# Mutations in a minibinder designed against autolytic lysozyme

The target was autolytic lysozyme.

Target sequence: MLHGIDVSSFQSTSYDTDGLSFVFMKATEGRSYVNPRLTAQTKTGRDAGLVVGFYHFLWPGNLDDQADHFLQHAPDRPGDILAVDWENTSDGSHASNAEKDSFIRRLKHLRPHNRVMLYCNREFWLNVDRTSYAGDGLWIADYVTAGKPRIKAKWRIHQYSSQPHDKNVADFASKDALKEWAGG

Starting binder sequence: MKLSPEDKRRILRVYQRPRGMSIRPLLAALSPEARAVLRAYGRQVPHGGLPPEAVEAFFERVEREMA

Structure prediction before any mutation:
Amino acid sequence: MLHGIDVSSFQSTSYDTDGLSFVFMKATEGRSYVNPRLTAQTKTGRDAGLVVGFYHFLWPGNLDDQADHFLQHAPDRPGDILAVDWENTSDGSHASNAEKDSFIRRLKHLRPHNRVMLYCNREFWLNVDRTSYAGDGLWIADYVTAGKPRIKAKWRIHQYSSQPHDKNVADFASKDALKEWAGG
Amino acid sequence: MKLSPEDKRRILRVYQRPRGMSIRPLLAALSPEARAVLRAYGRQVPHGGLPPEAVEAFFERVEREMA
Repeated sequence: MLHGIDVSSFQSTSYDTDGLSFVFMKATEGRSYVNPRLTAQTKTGRDAGLVVGFYHFLWPGNLDDQADHFLQHAPDRPGDILAVDWENTSDGSHASNAEKDSFIRRLKHLRPHNRVMLYCNREFWLNVDRTSYAGDGLWIADYVTAGKPRIKAKWRIHQYSSQPHDKNVADFASKDALKEWAGG
Repeated sequence: MKLSPEDKRRILRVYQRPRGMSIRPLLAALSPEARAVLRAYGRQVPHGGLPPEAVEAFFERVEREMA
């Protein structure tokens, strides 16, 4: 399994890349928030030769505005991965199943050369999700032994810890296999 | 409106919750006043919360506006 991290405005722009194969940066949230460290964090990952991904924290409503906002800030580059972060928002709400599914499909339509993943935690996957749609692959958060998330569905990335930062393993045989899947 | 220091800490815990953890126990721990703040102001706070230097000003504004 490959190791990677994900970062947002609360993590360094010069994070440690040793032993990593991939990194995801928060790009945007809702209609207007942009990670102010996005550009610098992206440069760090690219300079280290990592597979790079970007995620959007999805709010209910205004799906077209949110997709446009995300894609204005996520570079349009073959081999990069896009992800939809589906969870409770700061007001305690969340996007519906229909909203989550249609948002992923819209990103895939607008960026047909990039894989689009669903990120959610185990509670959401088991208790909120009713459609089993994860776009091109599931990125599941469950803070247990890496590679052993407590779900039945196939997954591509397992976020297994938030300490000291968000740590992930990807179910690919090699970095080359991940690169081939991400962009051919 | 006036929020206790504990109300403020619990609101911040909701905003700063690690993504792999359930929100439910954090919501259950909120006073009615803290829950109202979450509903009214959550759209202005991205997940992860506010930078530390903005926290005091945020709650001063909340207490002023939720009279």

All structures and binding outcomes described here were predicted by computation, and none was measured.

## Ser22→Asp and Ala54→Glu

The binder mutations Ser22→Asp and Ala54→Glu together had a positive predicted effect, and this variant became the template, the design on which later mutations were made. Loop residue Ser22 had hydrogen-bonded to target Glu123. Asp22 still lay against that glutamate, but brought like charges together, while position 54, in the fourth helix, stayed clear of the target. Binder Met21 exchanged contact with target Tyr143 for a backbone hydrogen bond to Asn121. These contacts did not readily explain the gain, and neither mutation could be credited alone.

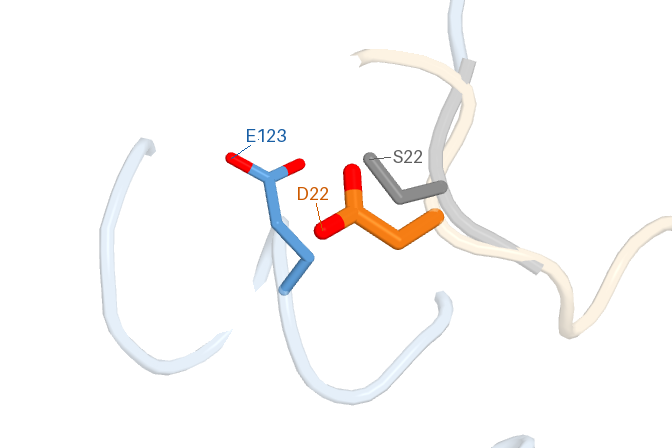
Ser22→Asp beside target Glu123, with the old side chain in gray, the new one in orange and target residues in blue. Here and below, any dashes link polar atoms that lie close in one sampled model; the description keeps to bonds found in a majority of the models.

## Arg19→Trp

Arg19→Trp was strongly disfavored by the calculation. From its loop, the arginine had formed salt bridges with target Asp6, Asp85, Glu87 and Asp166 and had lain against Tyr55 and Tyr119. With tryptophan, the binder could not be placed reliably on the target. A rigid, neutral ring was presumably a poor substitute for a flexible, positive side chain among so many carboxylates.

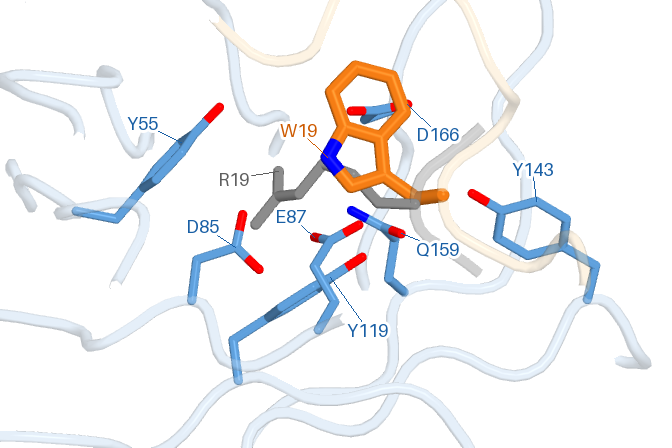
Arg19→Trp among target residues including Tyr55, Asp85, Glu87 and Asp166.

## His47→Leu

Predicted affinity fell sharply with His47→Leu. This loop histidine had rested against target Phe57 and made a backbone hydrogen bond to Glu29. The leucine variant yielded no dependable model of the complex. The flat, polar ring may have fitted beside Phe57 and positioned the backbone in a way that a branched aliphatic group could not.

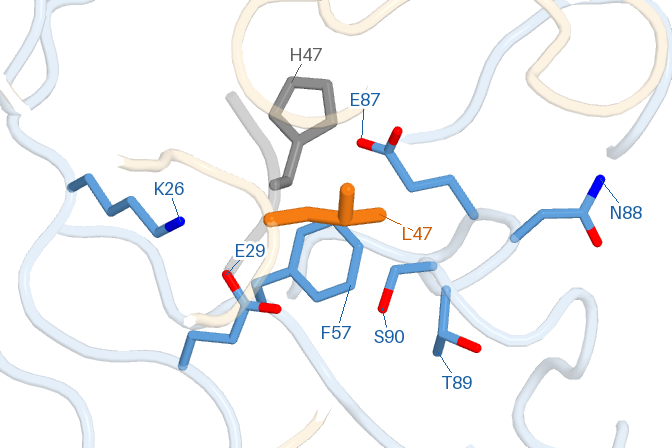
His47→Leu near target Lys26, Glu29 and Phe57.

## Leu38→Phe

Leu38→Phe, in the third helix, was computed to be unfavorable. Leucine had touched target Ser90 and Asp91, and phenylalanine also reached Gly92. However, binder Arg19 and Met21 lost their backbone hydrogen bonds to target Asn121, and Asp22 left Glu123. The larger ring may have shifted the binder enough to loosen contacts elsewhere.

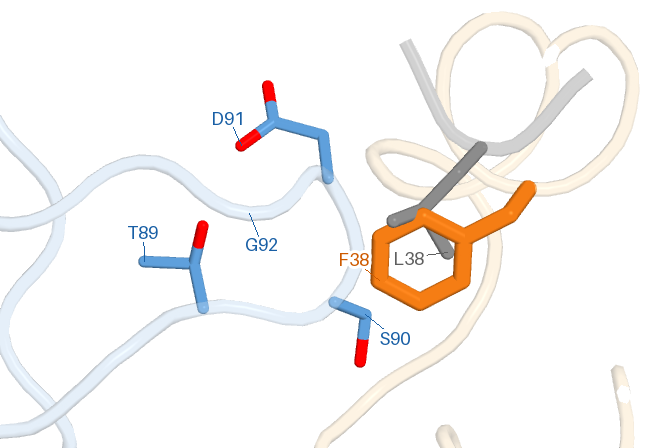
Leu38→Phe beside target Thr89, Ser90, Asp91 and Gly92.

## Ile23→Asn

The predicted effect of Ile23→Asn was negative. Isoleucine had leaned from its loop onto target Asn88. Asparagine kept that contact and added hydrogen bonds to Asn88 and the Thr89 backbone. Other contacts were rearranged, with binder Leu38 and Arg43 both losing hold of target Asp91. Since a polar group must shed water to form such bonds, they may have been worth less than the nonpolar contact they replaced.

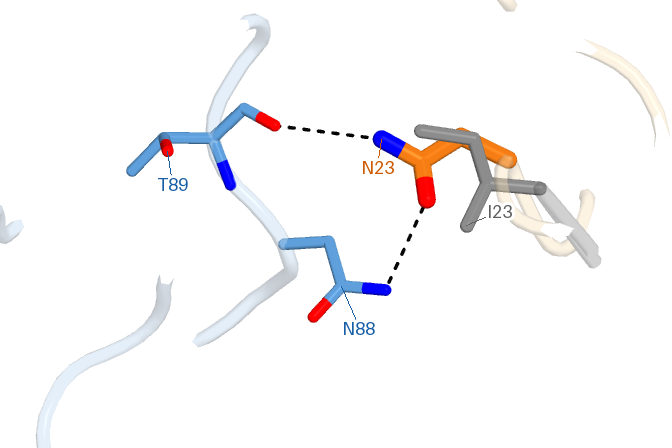
Ile23→Asn beside target Asn88 and Thr89.

## Arg24→Asp

Arg24→Asp, in the second helix, was predicted to be very harmful. The arginine had formed a salt bridge with target Glu123. Aspartate made no lasting contact, and neighboring binder Asp22 also came away from Glu123. Adding another negative charge where Asp22 already faced a glutamate probably made the patch repulsive.

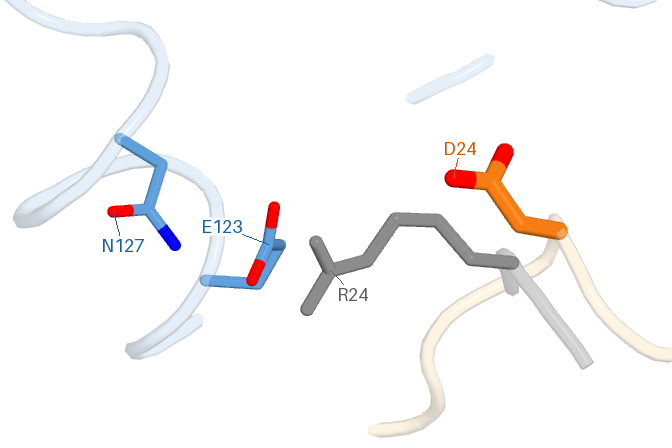
Arg24→Asp near target Glu123 and Asn127.

## Glu33→Arg

Glu33→Arg was predicted to be harmless but offered no clear gain, so it was not retained. Neither side chain at this position in the binder's third helix engaged the target, which probably explained the tolerance of a charge reversal. The salt bridge from binder Arg43 to target Asp91 disappeared without evident cost.

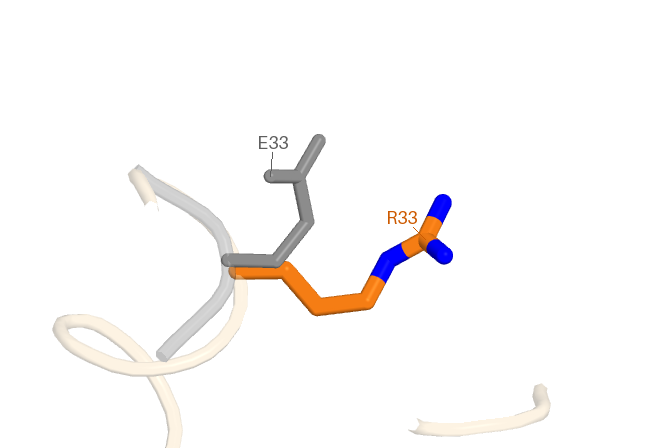
Glu33→Arg in the binder, with no target residue close enough to be drawn.

## Gly20→Gln

The calculation disfavored Gly20→Gln. This loop glycine had made a backbone hydrogen bond to target Tyr143. Glutamine instead hydrogen-bonded to Tyr119 and Asn121 and touched Ala141 and Tyr143. Although other contacts also formed, binder Arg17 lost its salt bridge to target Glu87, Pro18 left Tyr143, and Arg19 no longer lay against Tyr55. Making room for a side chain apparently displaced the surrounding loop.

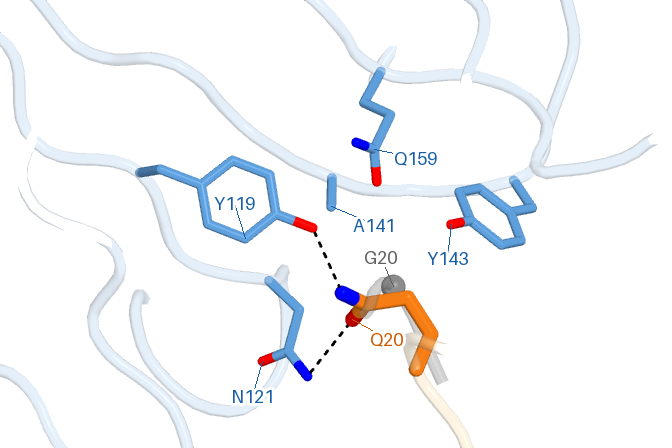
Gly20→Gln among target Tyr119, Asn121, Ala141 and Tyr143.

## Pro46→Tyr

Pro46→Tyr had a large negative predicted effect. The loop proline had sat against target Tyr33. Tyrosine spread across Glu29, Tyr33 and Trp59 and hydrogen-bonded to Ser32, but binder Pro18 lost target Tyr143, and Arg19 lost contacts with Glu87 and Asn121. The broader footprint seemingly could not replace the backbone restraint supplied by proline.

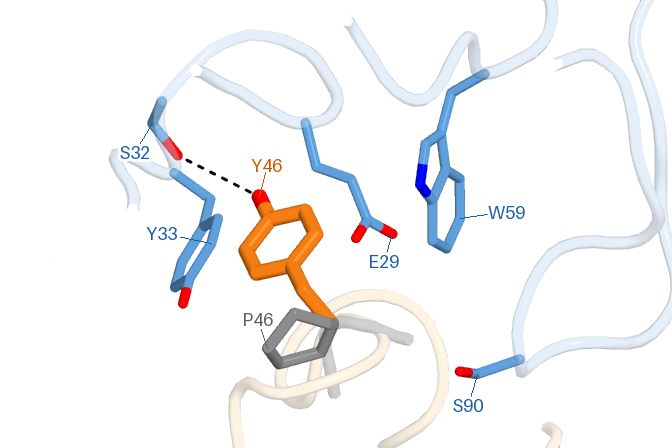
Pro46→Tyr near target Glu29, Ser32, Tyr33 and Trp59.

## Val45→Ser

With Val45→Ser, predicted affinity dropped steeply, and the bound arrangement became too uncertain to interpret. Valine had made a backbone hydrogen bond to target Ser90, which serine could in principle also form. The contacts therefore left the result unexplained, although the branched, nonpolar side chain may have helped hold its loop in shape.

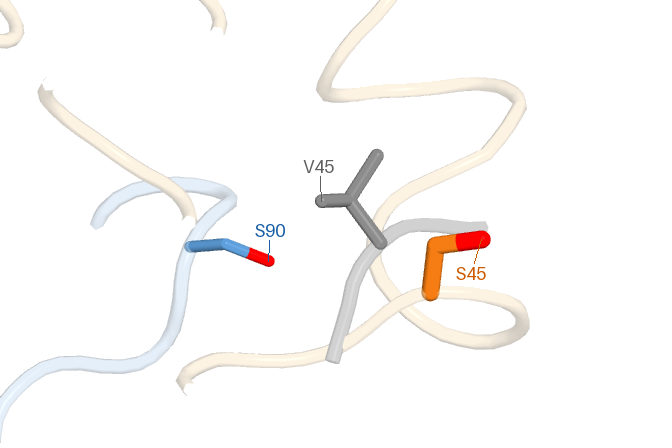
Val45→Ser beside target Ser90.

## Arg43→Gln

Arg43→Gln, in the third helix, was predicted to be harmful. Arginine had lain against target Trp59 and paired with Asp91, whereas glutamine kept only the Trp59 contact. Binder Arg19 also lost contacts with target Glu87 and Asn121. Because the Asp91 salt bridge had vanished harmlessly with Glu33→Arg, the cost may have come from those distant changes or from losing a cation beside the tryptophan ring.

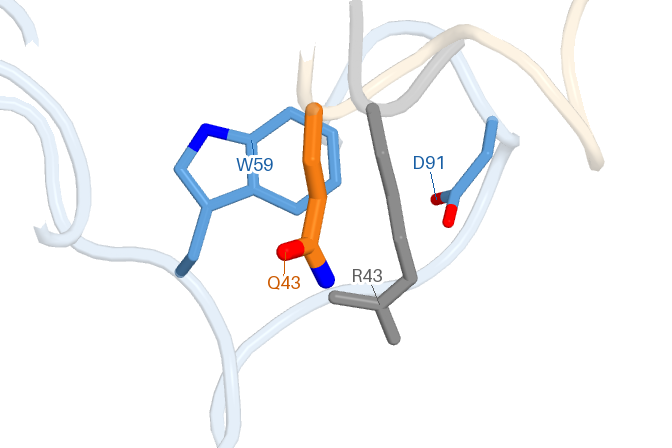
Arg43→Gln near target Trp59 and Asp91.

## Tyr15→Ile and Arg17→Tyr

The combination of Tyr15→Ile and Arg17→Tyr was computed to be highly unfavorable. Tyr15, in the first helix, had rested on target Ser90, which isoleucine only grazed. Arg17, in the following loop, had formed a salt bridge with target Glu87 and a hydrogen bond to the Asn88 backbone, while Tyr17 held no persistent contact. Both the shorter reach and the missing charge were plausible causes, and the variant did not separate them.

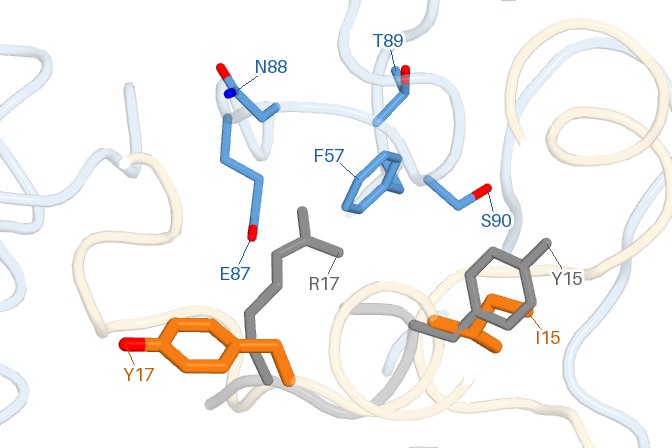
Tyr15→Ile and Arg17→Tyr near target Glu87, Asn88 and Ser90.

## Gly48→Leu

Gly48→Leu lowered predicted affinity greatly. The loop glycine had only brushed target Phe10. Leucine made fuller contact with it and formed a backbone hydrogen bond to Ser9, but binder Arg19 lost interactions with target Glu87, Asn121 and Asp166. Glycine may have been needed for its small size or for backbone angles that other residues adopt poorly.

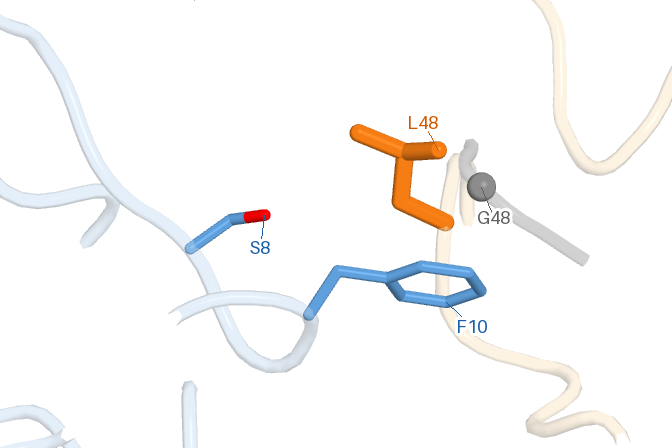
Gly48→Leu near target Ser8 and Phe10.

## Pro46→Thr

The calculation weighed heavily against Pro46→Thr. Threonine kept proline's contact with target Tyr33 and added Glu29, yet binder Pro18 and Arg19 suffered the same losses as with Pro46→Tyr. Similar results from a small and a large replacement suggested that the proline ring's control of the backbone mattered more than side-chain size.

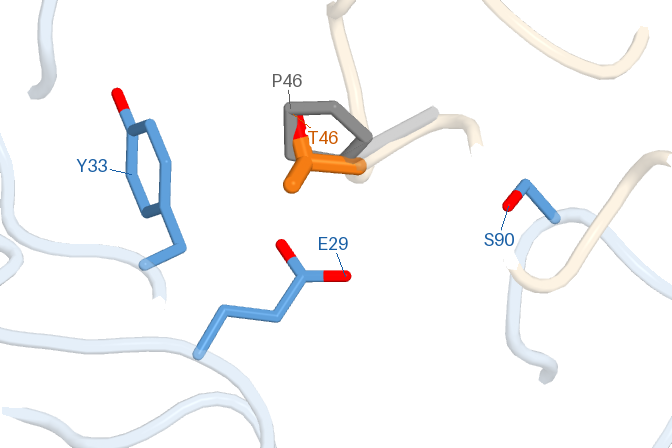
Pro46→Thr near target Glu29, Tyr33 and Ser90.

## Asp22→Gln

The predicted effect of Asp22→Gln was strongly negative. Glutamine remained against target Glu123 and removed the pairing of like charges, and binder Arg17 gained contact with target Asn88. These changes did not account for the outcome. One possibility was that a short side chain such as aspartate stabilized the binder's own loop just before the second helix.

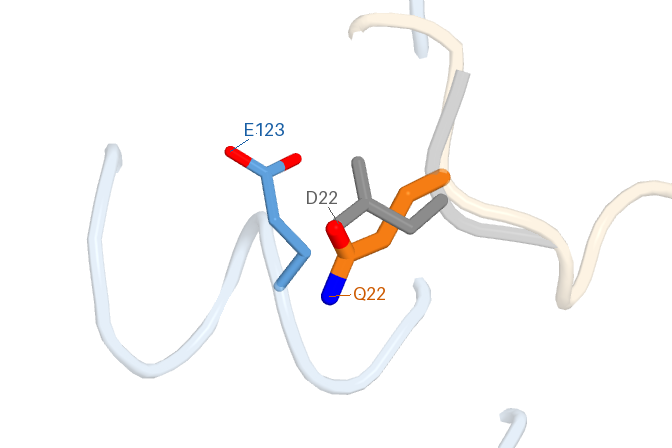
Asp22→Gln beside target Glu123.

## Arg24→Thr

Arg24→Thr was predicted to be helpful, and the variant became the new template. Threonine gave up the salt bridge with target Glu123 and scarcely reached that residue. Binder Leu27 settled against target Asn88 and Gly92, and Gly20 gained a backbone hydrogen bond to Tyr119, although Arg19 lost some contacts, including its salt bridge to Asp166. A small neutral residue may have let the second helix sit closer. The result also suggested that Arg24→Asp had suffered from its negative charge more than from the missing salt bridge.

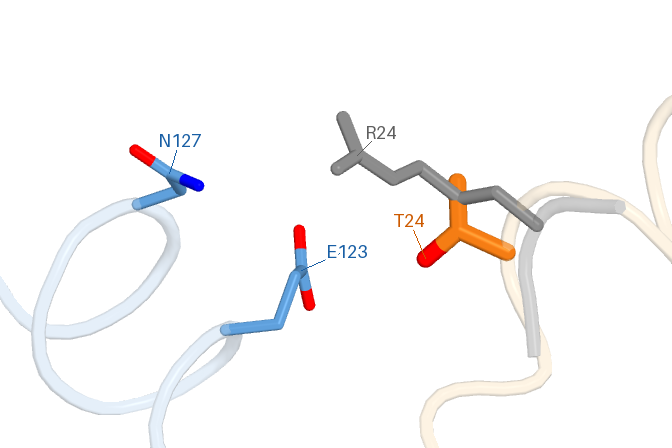
Arg24→Thr near target Glu123 and Asn127.

## Gly49→Ala

Predicted affinity rose with Gly49→Ala, which was carried forward into the template. This loop glycine had made no sustained contact with the target, whereas alanine touched target Tyr33. Binder Gln16 also gained contact with target Phe10. The added methyl group probably filled a small space beside the aromatic ring and may have stiffened the loop.

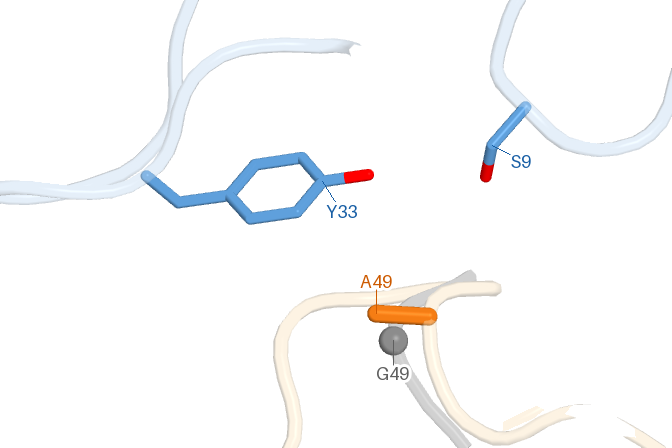
Gly49→Ala near target Ser9 and Tyr33.

## Tyr15→Ile and Gly48→Ile

Tyr15→Ile and Gly48→Ile were together strongly disfavored by the calculation. Ile15 lost the tyrosine's contact with target Ser90. Gly48 had by now formed a backbone hydrogen bond to target Ser9, which gave way to glancing contacts of Ile48 with Ser8, Ser9 and Lys26. Binder His47 also left target Phe10, and Pro18 left Tyr143. Crowding at position 48 would agree with the leucine variant, but a contribution from Ile15 could not be excluded.

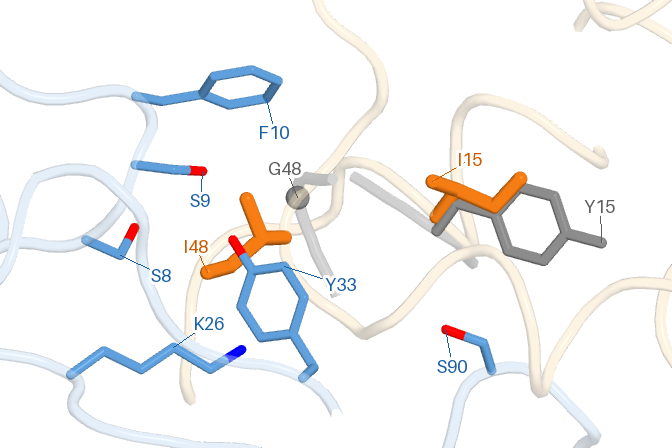
Tyr15→Ile and Gly48→Ile with target residues including Ser9, Phe10, Lys26 and Ser90.

## The resulting design and the preferences of the target

The best design carried Ser22→Asp, Arg24→Thr, Gly49→Ala and Ala54→Glu. It was computed to be far more favorable than the starting binder, and its interface was predicted with confidence.

Final binder sequence: MKLSPEDKRRILRVYQRPRGMDITPLLAALSPEARAVLRAYGRQVPHGALPPEEVEAFFERVEREMA

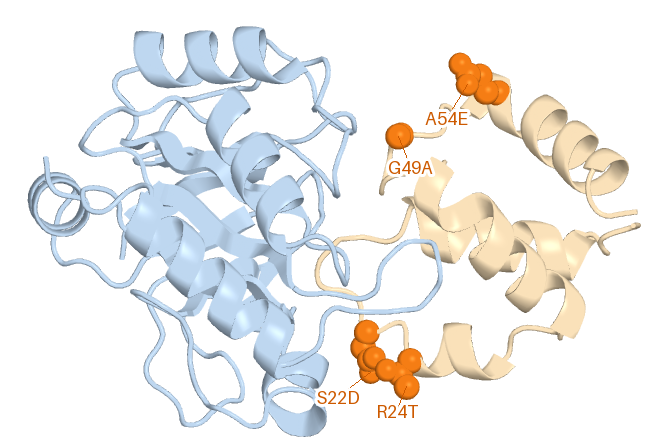
The whole final complex, with the target in pale blue, the binder in pale orange and side chains that differ from the start as orange spheres.

The predictions favored an interface carried mainly by two binder loops. In the first, they favored a long, positive side chain at position 19, where arginine paired with target Asp6 and Asp85 between Tyr55 and Tyr119. Glycine was preferred at 20, a short aspartate over glutamine at 22, and nonpolar isoleucine at 23 against target Asn88. Binder Arg17 engaged target Glu87 and Tyr15 touched Ser90, though neither was mutated alone. In the second loop, the calculations favored valine at 45, proline at 46, histidine at 47 against target Phe57, glycine at 48, and alanine at 49 against target Tyr33. On the helices, they preferred small, neutral threonine at 24, leucine at 38, and arginine at 43 beside target Trp59.

The predictions argued against removing the charge of binder Arg19, placing an acid at 24 near target Glu123, replacing Pro46, or adding bulk at 20, 38 or 48. Extra local contacts often accompanied lower predicted affinity, and the favored designs appeared to be those whose small adjustments left both loops seated on the target.